# Mutating an antibody against a DUF721 domain-containing protein

The target is a DUF721 domain-containing protein from a Bacteroidota bacterium.

Target sequence (residues cited without a prefix): MSDIKPLGKVLEDLLQMYRLKSKVNEVNLTRDWEAIVGPLIAKKTEKIVLKNGVLHITISSAPLKQELRYSKDQILSLIEERFGKGYVTGLEVH

Starting antibody Fv (H: for heavy, L: for light, each numbered sequentially): VH: EVQLVESGGGLVQPGGSLRLSCVASGFTSDDADMNWVRQAPGKGLEWLSYINADGILIYYADSVKGRFTISRDNAKNSMYLQMNSLRAEDTAVYYCVRSGYEDNEDNQLEIEESWGQGTLVTVSS VL: DIVMTQSPLSLPVTPGEPASISCRSSQSLFHLPFQYLDWYLQKPGQSPQLLIYLASYRASGVPDRFSGSGSGTDFTLKISRVEAEDVGVYYCMQSFPPKTFGQGTRLEIK

Folding the sequences together gives this model.
């Protein structure tokens, strides 16, 4: 016999689980970033944030930033190869 | 100019251990990647290990995996190679290598790389 | 496990003439957007020094008579006019960790 939970409690539990999973995914992306993109891109990456499924990377080199904006799909493919589909939904280069 | 000084080499028996140190001096930053490379007498270069700037990403060559451990202490501008279970084929000059990344005057990425003078490790009965 | 194969292994050259060294990898060295292939020179009695990085960029202080080219699995180092100071052993290296050196090419003045 299972207990019935209030709808508000069920929604709160789901939101908490989503926040924890998102934070774990961000930590894994940060730890593996150089392995995914190589030492040169990683060296110029100042910040990595996963927000609302979109990976935000801050790049300190203007020429590299421009190159990466043209290559978003390839970078997303590298992330999918390592972590599986749906790990991130998009990439923003700042 | 960055200078690298290796130390800790010497004569050791097979099965023994040594710890190599590499100390950087001059203008340095903790954003450099570090490597160990060795060269057996009369032979070519063999890359051994890599550690990135924050120490999170580490790789080893198959020939040393499980026996050698790389580490770094950025506060001391130092890198280390712990070598265990040494074998005769580990006899070589060991170099530390620092790779830094800078934008040049044209905002293009430039690699600056420094090599130490090497330290000799001899593994012999 | 990437194998780097250099050719030739020995290269006698007349001073003033061009030289070319080939390096072939067992796998593509392209990792967006770069070709992770470096060239080194080890002069007699010295530590190795970086000449070319990312296939085609000259390291600081390297004379412009040195140039690198290639992509994927095939790479070439060229010296437009060999000088006596160019004597030594040249290595290619695939530089996306874990890294791998080629066997070396000994350049000598004949």
């Amino acid at each position: 016999m299972s207990d019935i939970k209030p709808l508000g409690k069920v929604l709160e539990d789901l939101l908490q689980m989503y926040r924890l999973k998102s934070k774990v995914n961000e930590v894994n992306l940060t730890r593996d970033w150089e392995a995914i993109v190589g030492p040169l891109i990683a060296k110029k990456t100042e910040k990595i944030v996963l927000k609302n499924g979109v990976l935000h990377i801050t790049i300190s080199s203007a020429p590299l930033k421009q190159e990466l904006r043209y290559s978003k799909d390839q970078i997303l493919s590298l992330i999918e190869e390592r972590f599986g589909k749906g790990y991130v939904t998009g990439l923003e280069v700042h | 100019e960055v200078q690298l000084v290796e130390s800790g080499g010497g004569l050791v028996q097979p099965g023994g251990s040594l710890r190599l140190s590499c100390v950087a001096s001059g203008f340095t930053s903790d954003d450099a990647d570090m490597n160990w490379v060795r060269q057996a007498p009369g032979k070519g270069l063999e890359w051994l290990s890599y550690i990135n700037a924050d120490g999170i990403l580490i790789y080893y060559a198959d020939s040393v995996k499980g026996r050698f451990t790389i580490s770094r202490d950025n506060a001391k501008n130092s890198m280390y190679l712990q070598m265990n279970s040494l074998r005769a084929e580990d006899t070589a000059v060991y170099y530390c290598v620092r790779s830094g990344y800078e934008d040049n005057e044209d905002n293009q990425l430039e690699i600056e790389e420094s090599w130490g003078q090497g330290t000799l490790v001899t593994v012999s009965s | 496990d990437i194998v780097m194969t250099q050719s030739p292994l020995s290269l006698p050259v007349t001073p003033g003439e061009p030289a070319s060294i080939s390096c072939r990898s067992s796998q593509s060295l392209f990792h967006l957007p770069f070709q992770y292939l470096d060239w080194y020179l080890q002069k007699p009695g010295q530590s190795p020094q970086l000449l070319i990085y990312l296939a085609s960029y000259r390291a600081s202080g390297v004379p412009d008579r040195f140039s690198g080219s290639g992509s994927g699995t095939d790479f070439t180092l060229k010296i437009s006019r060999v000088e006596a100071e160019d004597v030594g052993v040249y290595y290619c290296m695939q530089s996306f960790p874990p890294k791998t050196f080629g066997q070396g090419t000994r350049l000598e003045i004949k």

All structures and binding effects here are computed estimates that experiments would need to confirm.

## Mutant 1

Problem: If we mutate L:histidine 31 to lysine in CDR-L1, should we expect the binder to improve?

Solution: Yes, improvement is expected, and this becomes the best design so far. L:His31 has no steady contact with the target, whereas the longer lysine hydrogen-bonds to the backbone of Ala35 and rests against Gly38. Its reach plausibly helps, but the heavy chain's contacts change too. H:Asp103 gains a hydrogen bond to Ser61, H:Tyr101 gains a backbone one to Lys44, and H:Asp33 meets Lys43 instead of sitting near the like-charged Glu34. Hydrogen bonds from H:Asp31 to Lys43 and H:Tyr50 to Glu34 are lost.

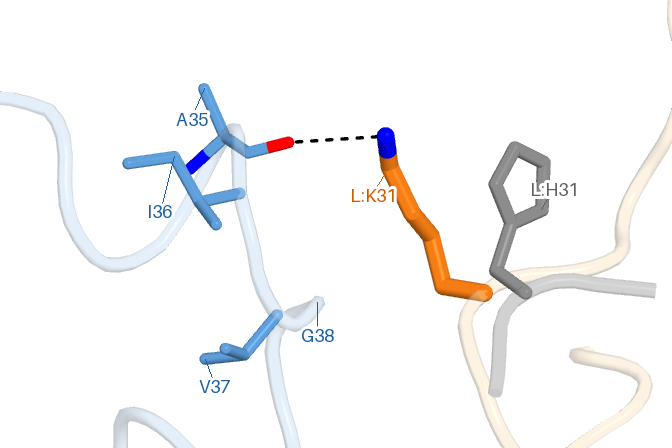
L:histidine 31 to lysine, with the old side chain gray, the new one orange and target residues Ala35 to Gly38 blue. Throughout, dashed lines are the polar contacts of just the one model drawn; the description keeps to bonds found in a majority of the models.

## Mutant 2

Problem: How does changing H:asparagine 107 to glycine in CDR-H3 alter the interaction with the target?

Solution: The predicted interaction is essentially unaltered, so the mutation is not kept. The asparagine only grazes Ala62 and Pro63, and glycine still brushes Pro63. This side chain seems to contribute little.

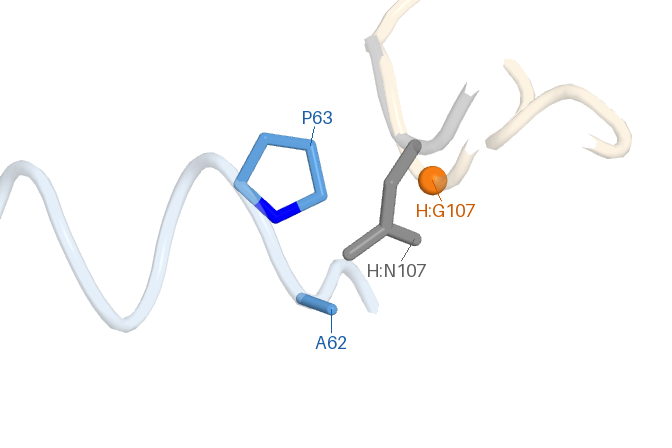
H:asparagine 107 to glycine, beside target Ala62 and Pro63.

## Mutant 3

Problem: Could H:aspartate 103 to threonine in CDR-H3, together with L:proline 33 to asparagine in CDR-L1, weaken the interaction?

Solution: Yes, weaker binding is predicted, and neither mutation is kept. H:Asp103 hydrogen-bonds to Ser61 and the backbone of Ala62 while lying against Ser61 and Pro63; threonine holds no lasting contact. L:Asn33 keeps proline's contact with Glu67 and adds a hydrogen bond to it, while its loop neighbors gain packing against Val37 and Ile41. The lost aspartate network is the likelier cause, though the pair cannot be separated here.

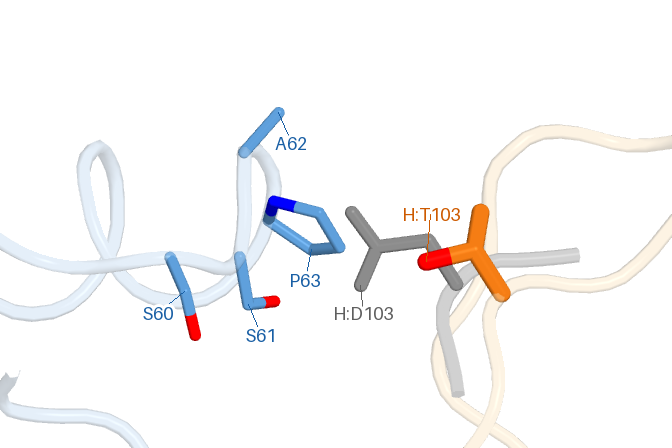
H:aspartate 103 to threonine, beside target Ser60 to Pro63.

## Mutant 4

Problem: Should we expect a better binder from H:tyrosine 101 to valine in CDR-H3?

Solution: No, expect no meaningful change; the best design so far stands. The tyrosine contacts Leu40 and makes a backbone hydrogen bond to Lys44. Valine preserves both and also nestles against Lys43 and Lys44, suggesting that the aromatic ring is dispensable.

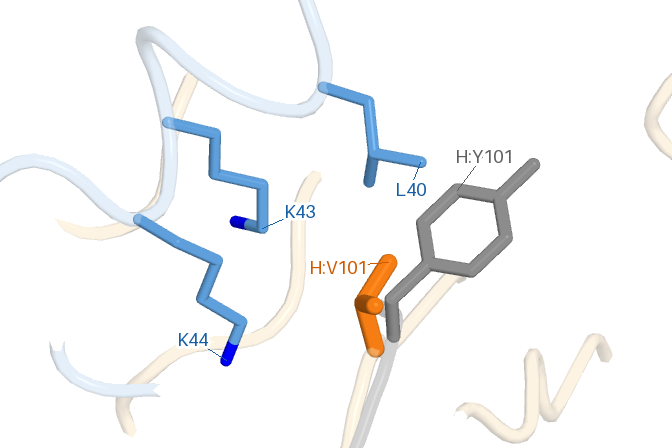
H:tyrosine 101 to valine, with target Leu40, Lys43 and Lys44.

## Mutant 5

Problem: What does L:phenylalanine 34 to valine in CDR-L1 do to the interaction?

Solution: The predicted interaction is greatly diminished, so phenylalanine stays. Its ring lies against Leu40 and Leu64, and with valine the antibody can no longer be placed confidently on the target. Valine is also hydrophobic, but is probably too short to bridge the two leucines.

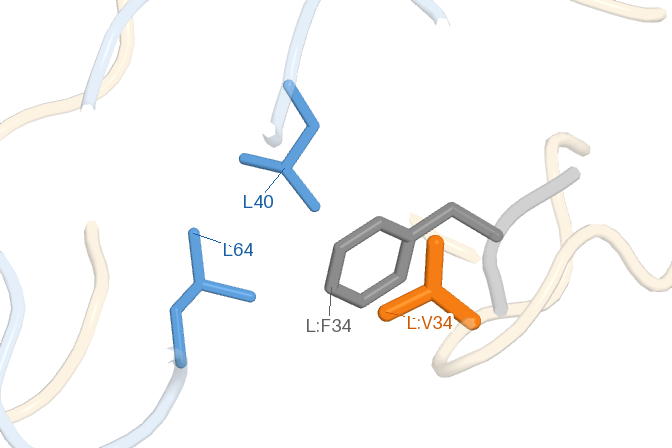
L:phenylalanine 34 to valine, with target Leu40 and Leu64.

## Mutant 6

Problem: Could L:tyrosine 36 to phenylalanine in CDR-L1 weaken the interaction?

Solution: Yes, it is predicted to weaken it, and tyrosine is retained. Both rings sit against Pro39 and Leu40, but phenylalanine lacks the hydroxyl and loses the hydrogen bond to the Leu40 backbone. That bond probably matters, although H:Asp33 also loses its contact with Lys43.

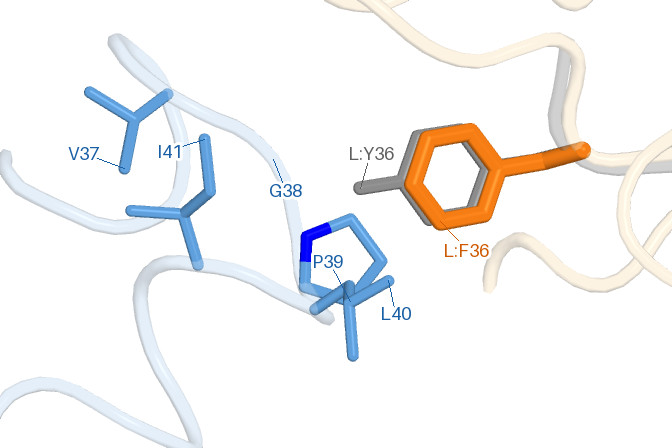
L:tyrosine 36 to phenylalanine, beside target Val37 to Ile41.

## Mutant 7

Problem: If we change L:tyrosine 36 to glycine, should the binder improve?

Solution: No, expect a steep decline; the mutation is dropped. Glycine has neither the ring that covers Pro39 and Leu40 nor the hydroxyl that reaches the Leu40 backbone. No reliable binding arrangement emerges, consistent with this tyrosine acting as an anchor.

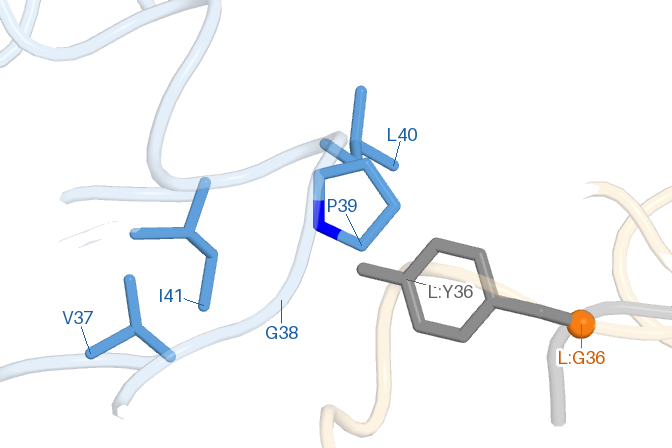
L:tyrosine 36 to glycine, overlaid on the earlier design's pose beside target Val37 to Ile41.

## Mutant 8

Problem: How does H:tyrosine 101 to leucine alter the interaction?

Solution: The modelled interaction is diminished, so leucine is not adopted. It keeps the backbone hydrogen bond to Lys44 and leans on that residue, but gives up Leu40, as does H:Leu109. Tyrosine and valine both touch Leu40 and fare alike, so covering that residue may matter more than hydrophobicity alone.

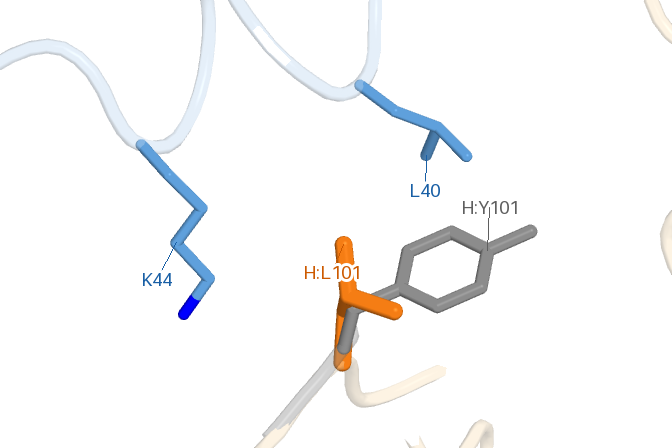
H:tyrosine 101 to leucine, with target Leu40 and Lys44.

## Mutant 9

Problem: Could L:tyrosine 36 to methionine, combined with L:proline 97 to lysine in CDR-L3, weaken the interaction?

Solution: Yes, much weaker binding is predicted, and both mutations are discarded. The complex is too uncertain for its new contacts to be read. Methionine cannot reproduce tyrosine's flat ring against Pro39 or its hydrogen bond to Leu40, whereas L:Pro97 only skims Glu34. This points toward position 36, but replacing a rigid proline could also disturb CDR-L3.

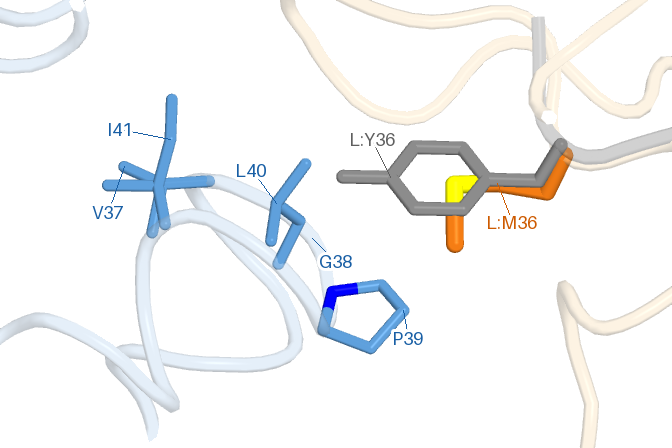
L:tyrosine 36 to methionine, overlaid on the earlier design's pose beside target Val37 to Ile41.

## Mutant 10

Problem: Should we expect L:tyrosine 36 to leucine to improve the binder?

Solution: No, expect a large decline, so tyrosine stays again. The leucine mutant yields no trustworthy placement on the target. Since phenylalanine costs less than leucine or glycine, the Pro39 and Leu40 surface appears to favor an aromatic ring, with the hydroxyl adding a further benefit.

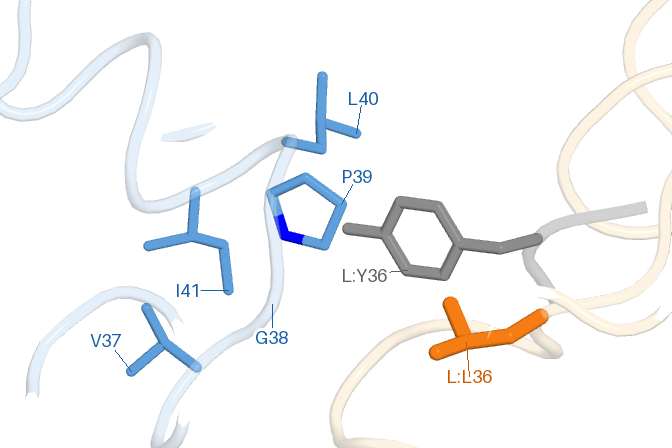
L:tyrosine 36 to leucine, beside target Val37 to Ile41.

## Mutant 11

Problem: How does H:leucine 109 to glycine in CDR-H3 affect the interaction?

Solution: The computed interaction is sharply diminished, and leucine is retained. H:Leu109 touches Leu40 and Leu64, the same pair as L:Phe34, and without its side chain no convincing complex is found. Glycine probably leaves this hydrophobic patch partly uncovered and may loosen the loop.

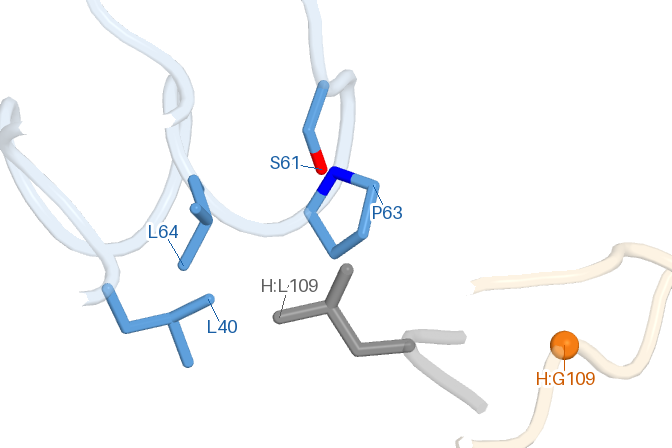
H:leucine 109 to glycine, overlaid on the earlier design's pose with target Leu40, Ser61, Pro63 and Leu64.

## Mutant 12

Problem: Could H:leucine 57 to methionine in CDR-H2 weaken the interaction?

Solution: Unlikely; predicted binding stays similar, and the best design so far is unchanged. Leucine and methionine each make only glancing contact with Glu34. Exchanging one nonpolar side chain for another presumably offers its carboxylate nothing new.

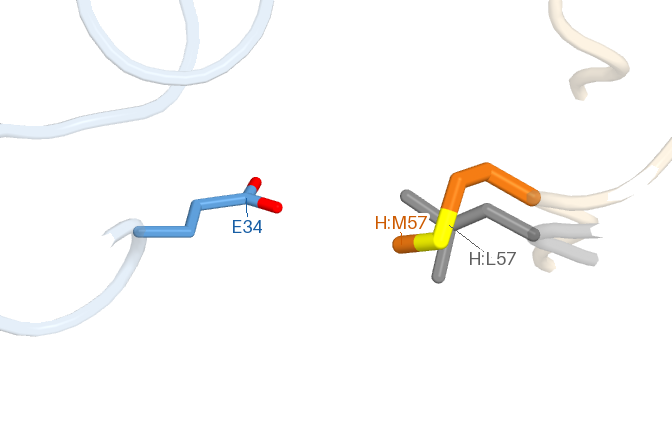
H:leucine 57 to methionine, beside target Glu34.

## Mutant 13

Problem: If we mutate L:proline 33 to serine, should we expect the binder to improve?

Solution: Yes, improvement is expected, and L:Ser33 joins L:Lys31 in the best design so far. Proline merely rests against Glu67, while serine also hydrogen-bonds to it. Nearby, L:Leu32 gains contacts with Val37 and Ile41, and L:Phe34 with Ile41, perhaps because the loop settles more easily without proline. Asparagine makes similar gains in mutant 3, which supports, without proving, the idea that H:Thr103 causes the decline there.

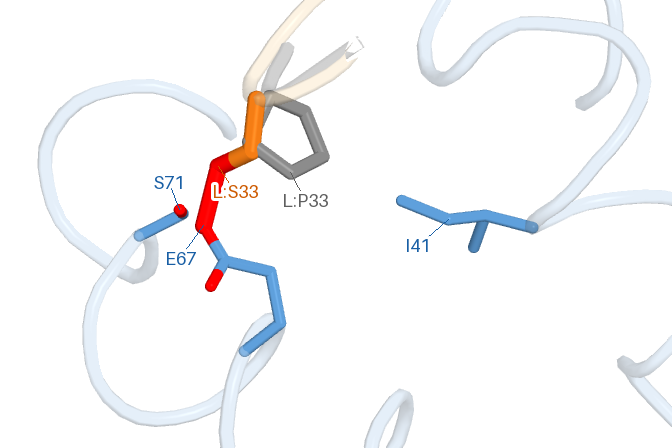
L:proline 33 to serine, with target Ile41, Glu67 and Ser71.

## Mutant 14

Problem: How do H:aspartate 31 to glutamate in CDR-H1 and H:aspartate 103 to tyrosine together alter the interaction?

Solution: The predicted interaction is greatly diminished, and neither is carried forward. H:Glu31 makes a backbone hydrogen bond to Lys43, which the aspartate scarcely reaches. H:Tyr103 still lies against Ser61 and Pro63 but loses the hydrogen bonds to Ser61 and Ala62. H:Asn107 gains contact with Pro63, while H:Leu109 loses Leu64. A bulky ring may suit this polar site poorly, although the glutamate could share the blame.

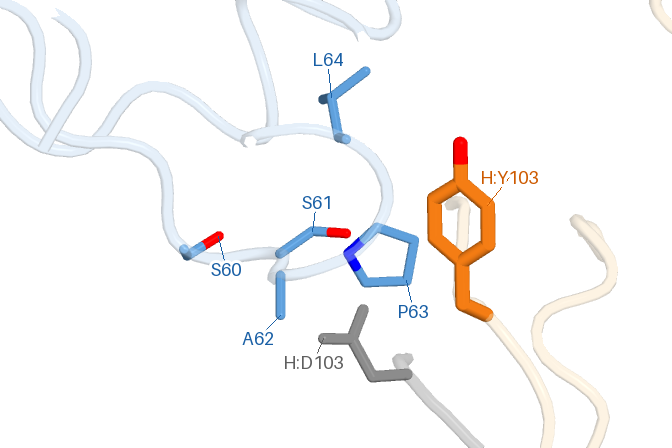
H:aspartate 103 to tyrosine, beside target Ser60 to Leu64.

## Mutant 15

Problem: With L:Ser33 now in place, could H:tyrosine 101 to valine weaken the interaction?

Solution: Unlikely; binding is expected to stay similar, so this mutant is not kept. Valine again preserves the Leu40 contact and the backbone bond to Lys44 while adding packing against Lys43 and Lys44. H:Leu109 picks up Pro63 and L:Leu54 picks up Leu40, yet these extra contacts bring no clear benefit.

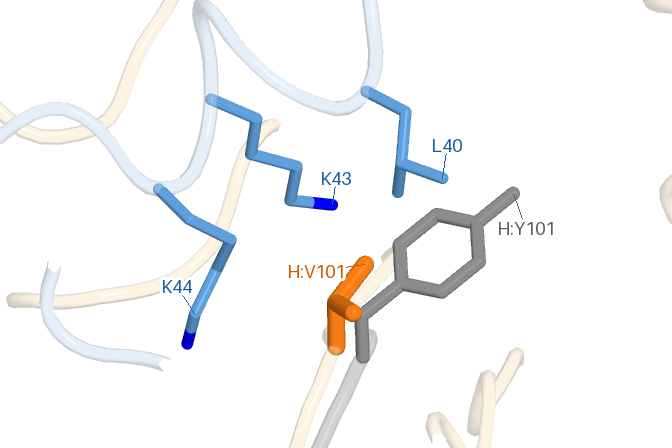
H:tyrosine 101 to valine, with target Leu40, Lys43 and Lys44.

## Mutant 16

Problem: If we combine H:leucine 57 to lysine with H:tyrosine 101 to valine, should the binder improve?

Solution: Yes, improvement is expected, and both mutations are kept. Where leucine only grazes Glu34, H:Lys57 forms a salt bridge with it. H:Val101 repeats its contacts with Leu40, Lys43 and Lys44, and H:Leu109 again reaches Pro63. Because valine alone changes little in mutant 15, the new charge pair probably supplies the gain, though lysine is never tested without valine.

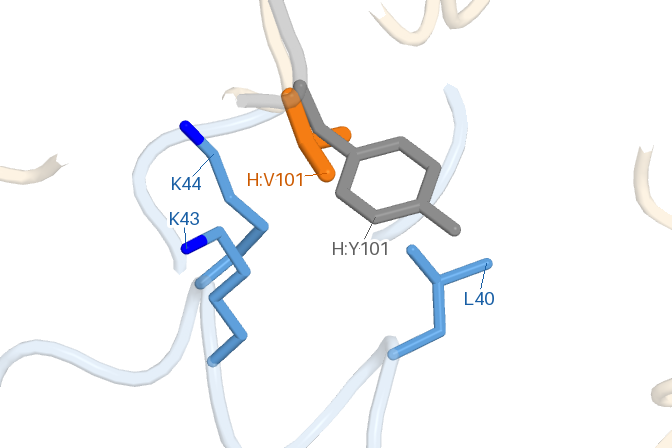
H:tyrosine 101 to valine, beside target Leu40, Lys43 and Lys44.

## What the target wants from a binder

The best design overall is mutant 16, carrying L:Lys31, L:Ser33, H:Lys57 and H:Val101. It is predicted to bind far better than the starting antibody, with moderate confidence in the modelled interface.

Final sequence: VH: EVQLVESGGGLVQPGGSLRLSCVASGFTSDDADMNWVRQAPGKGLEWLSYINADGIKIYYADSVKGRFTISRDNAKNSMYLQMNSLRAEDTAVYYCVRSGVEDNEDNQLEIEESWGQGTLVTVSS VL: DIVMTQSPLSLPVTPGEPASISCRSSQSLFKLSFQYLDWYLQKPGQSPQLLIYLASYRASGVPDRFSGSGSGTDFTLKISRVEAEDVGVYYCMQSFPPKTFGQGTRLEIK

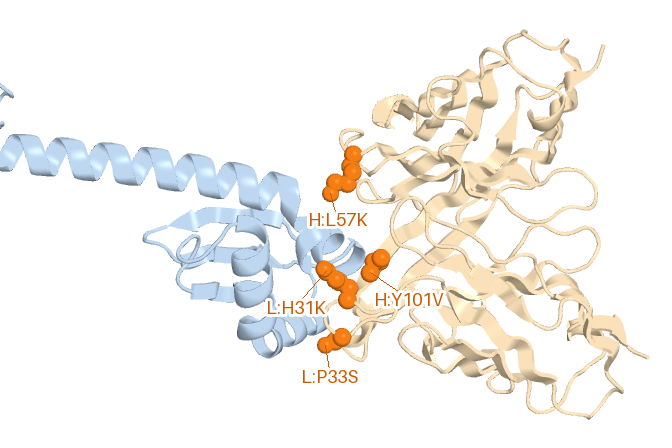
The final complex, with the target pale blue, the binder pale orange and side chains that differ from the start as orange spheres.

The predictions favor a well-covered hydrophobic patch at Pro39, Leu40 and Leu64. L:Phe34 and H:Leu109 supply large nonpolar side chains that span the two leucines, and L:Tyr36 supplies both an aromatic ring and a hydrogen bond to the target backbone. At H:101, either tyrosine or valine serves, each keeping contact with Leu40.

Around that patch, they favor matched polar partners: lysine at L:31 for the Ala35 backbone, serine at L:33 for Glu67, and lysine at H:57 for Glu34. Aspartate at H:103 appears worth keeping for its bonds to Ser61 and Ala62, although that evidence comes only from double mutants.

They disfavor shrinking L:Phe34 or H:Leu109, removing the ring or hydroxyl of L:Tyr36, and placing leucine at H:101, where it leaves Leu40 less covered.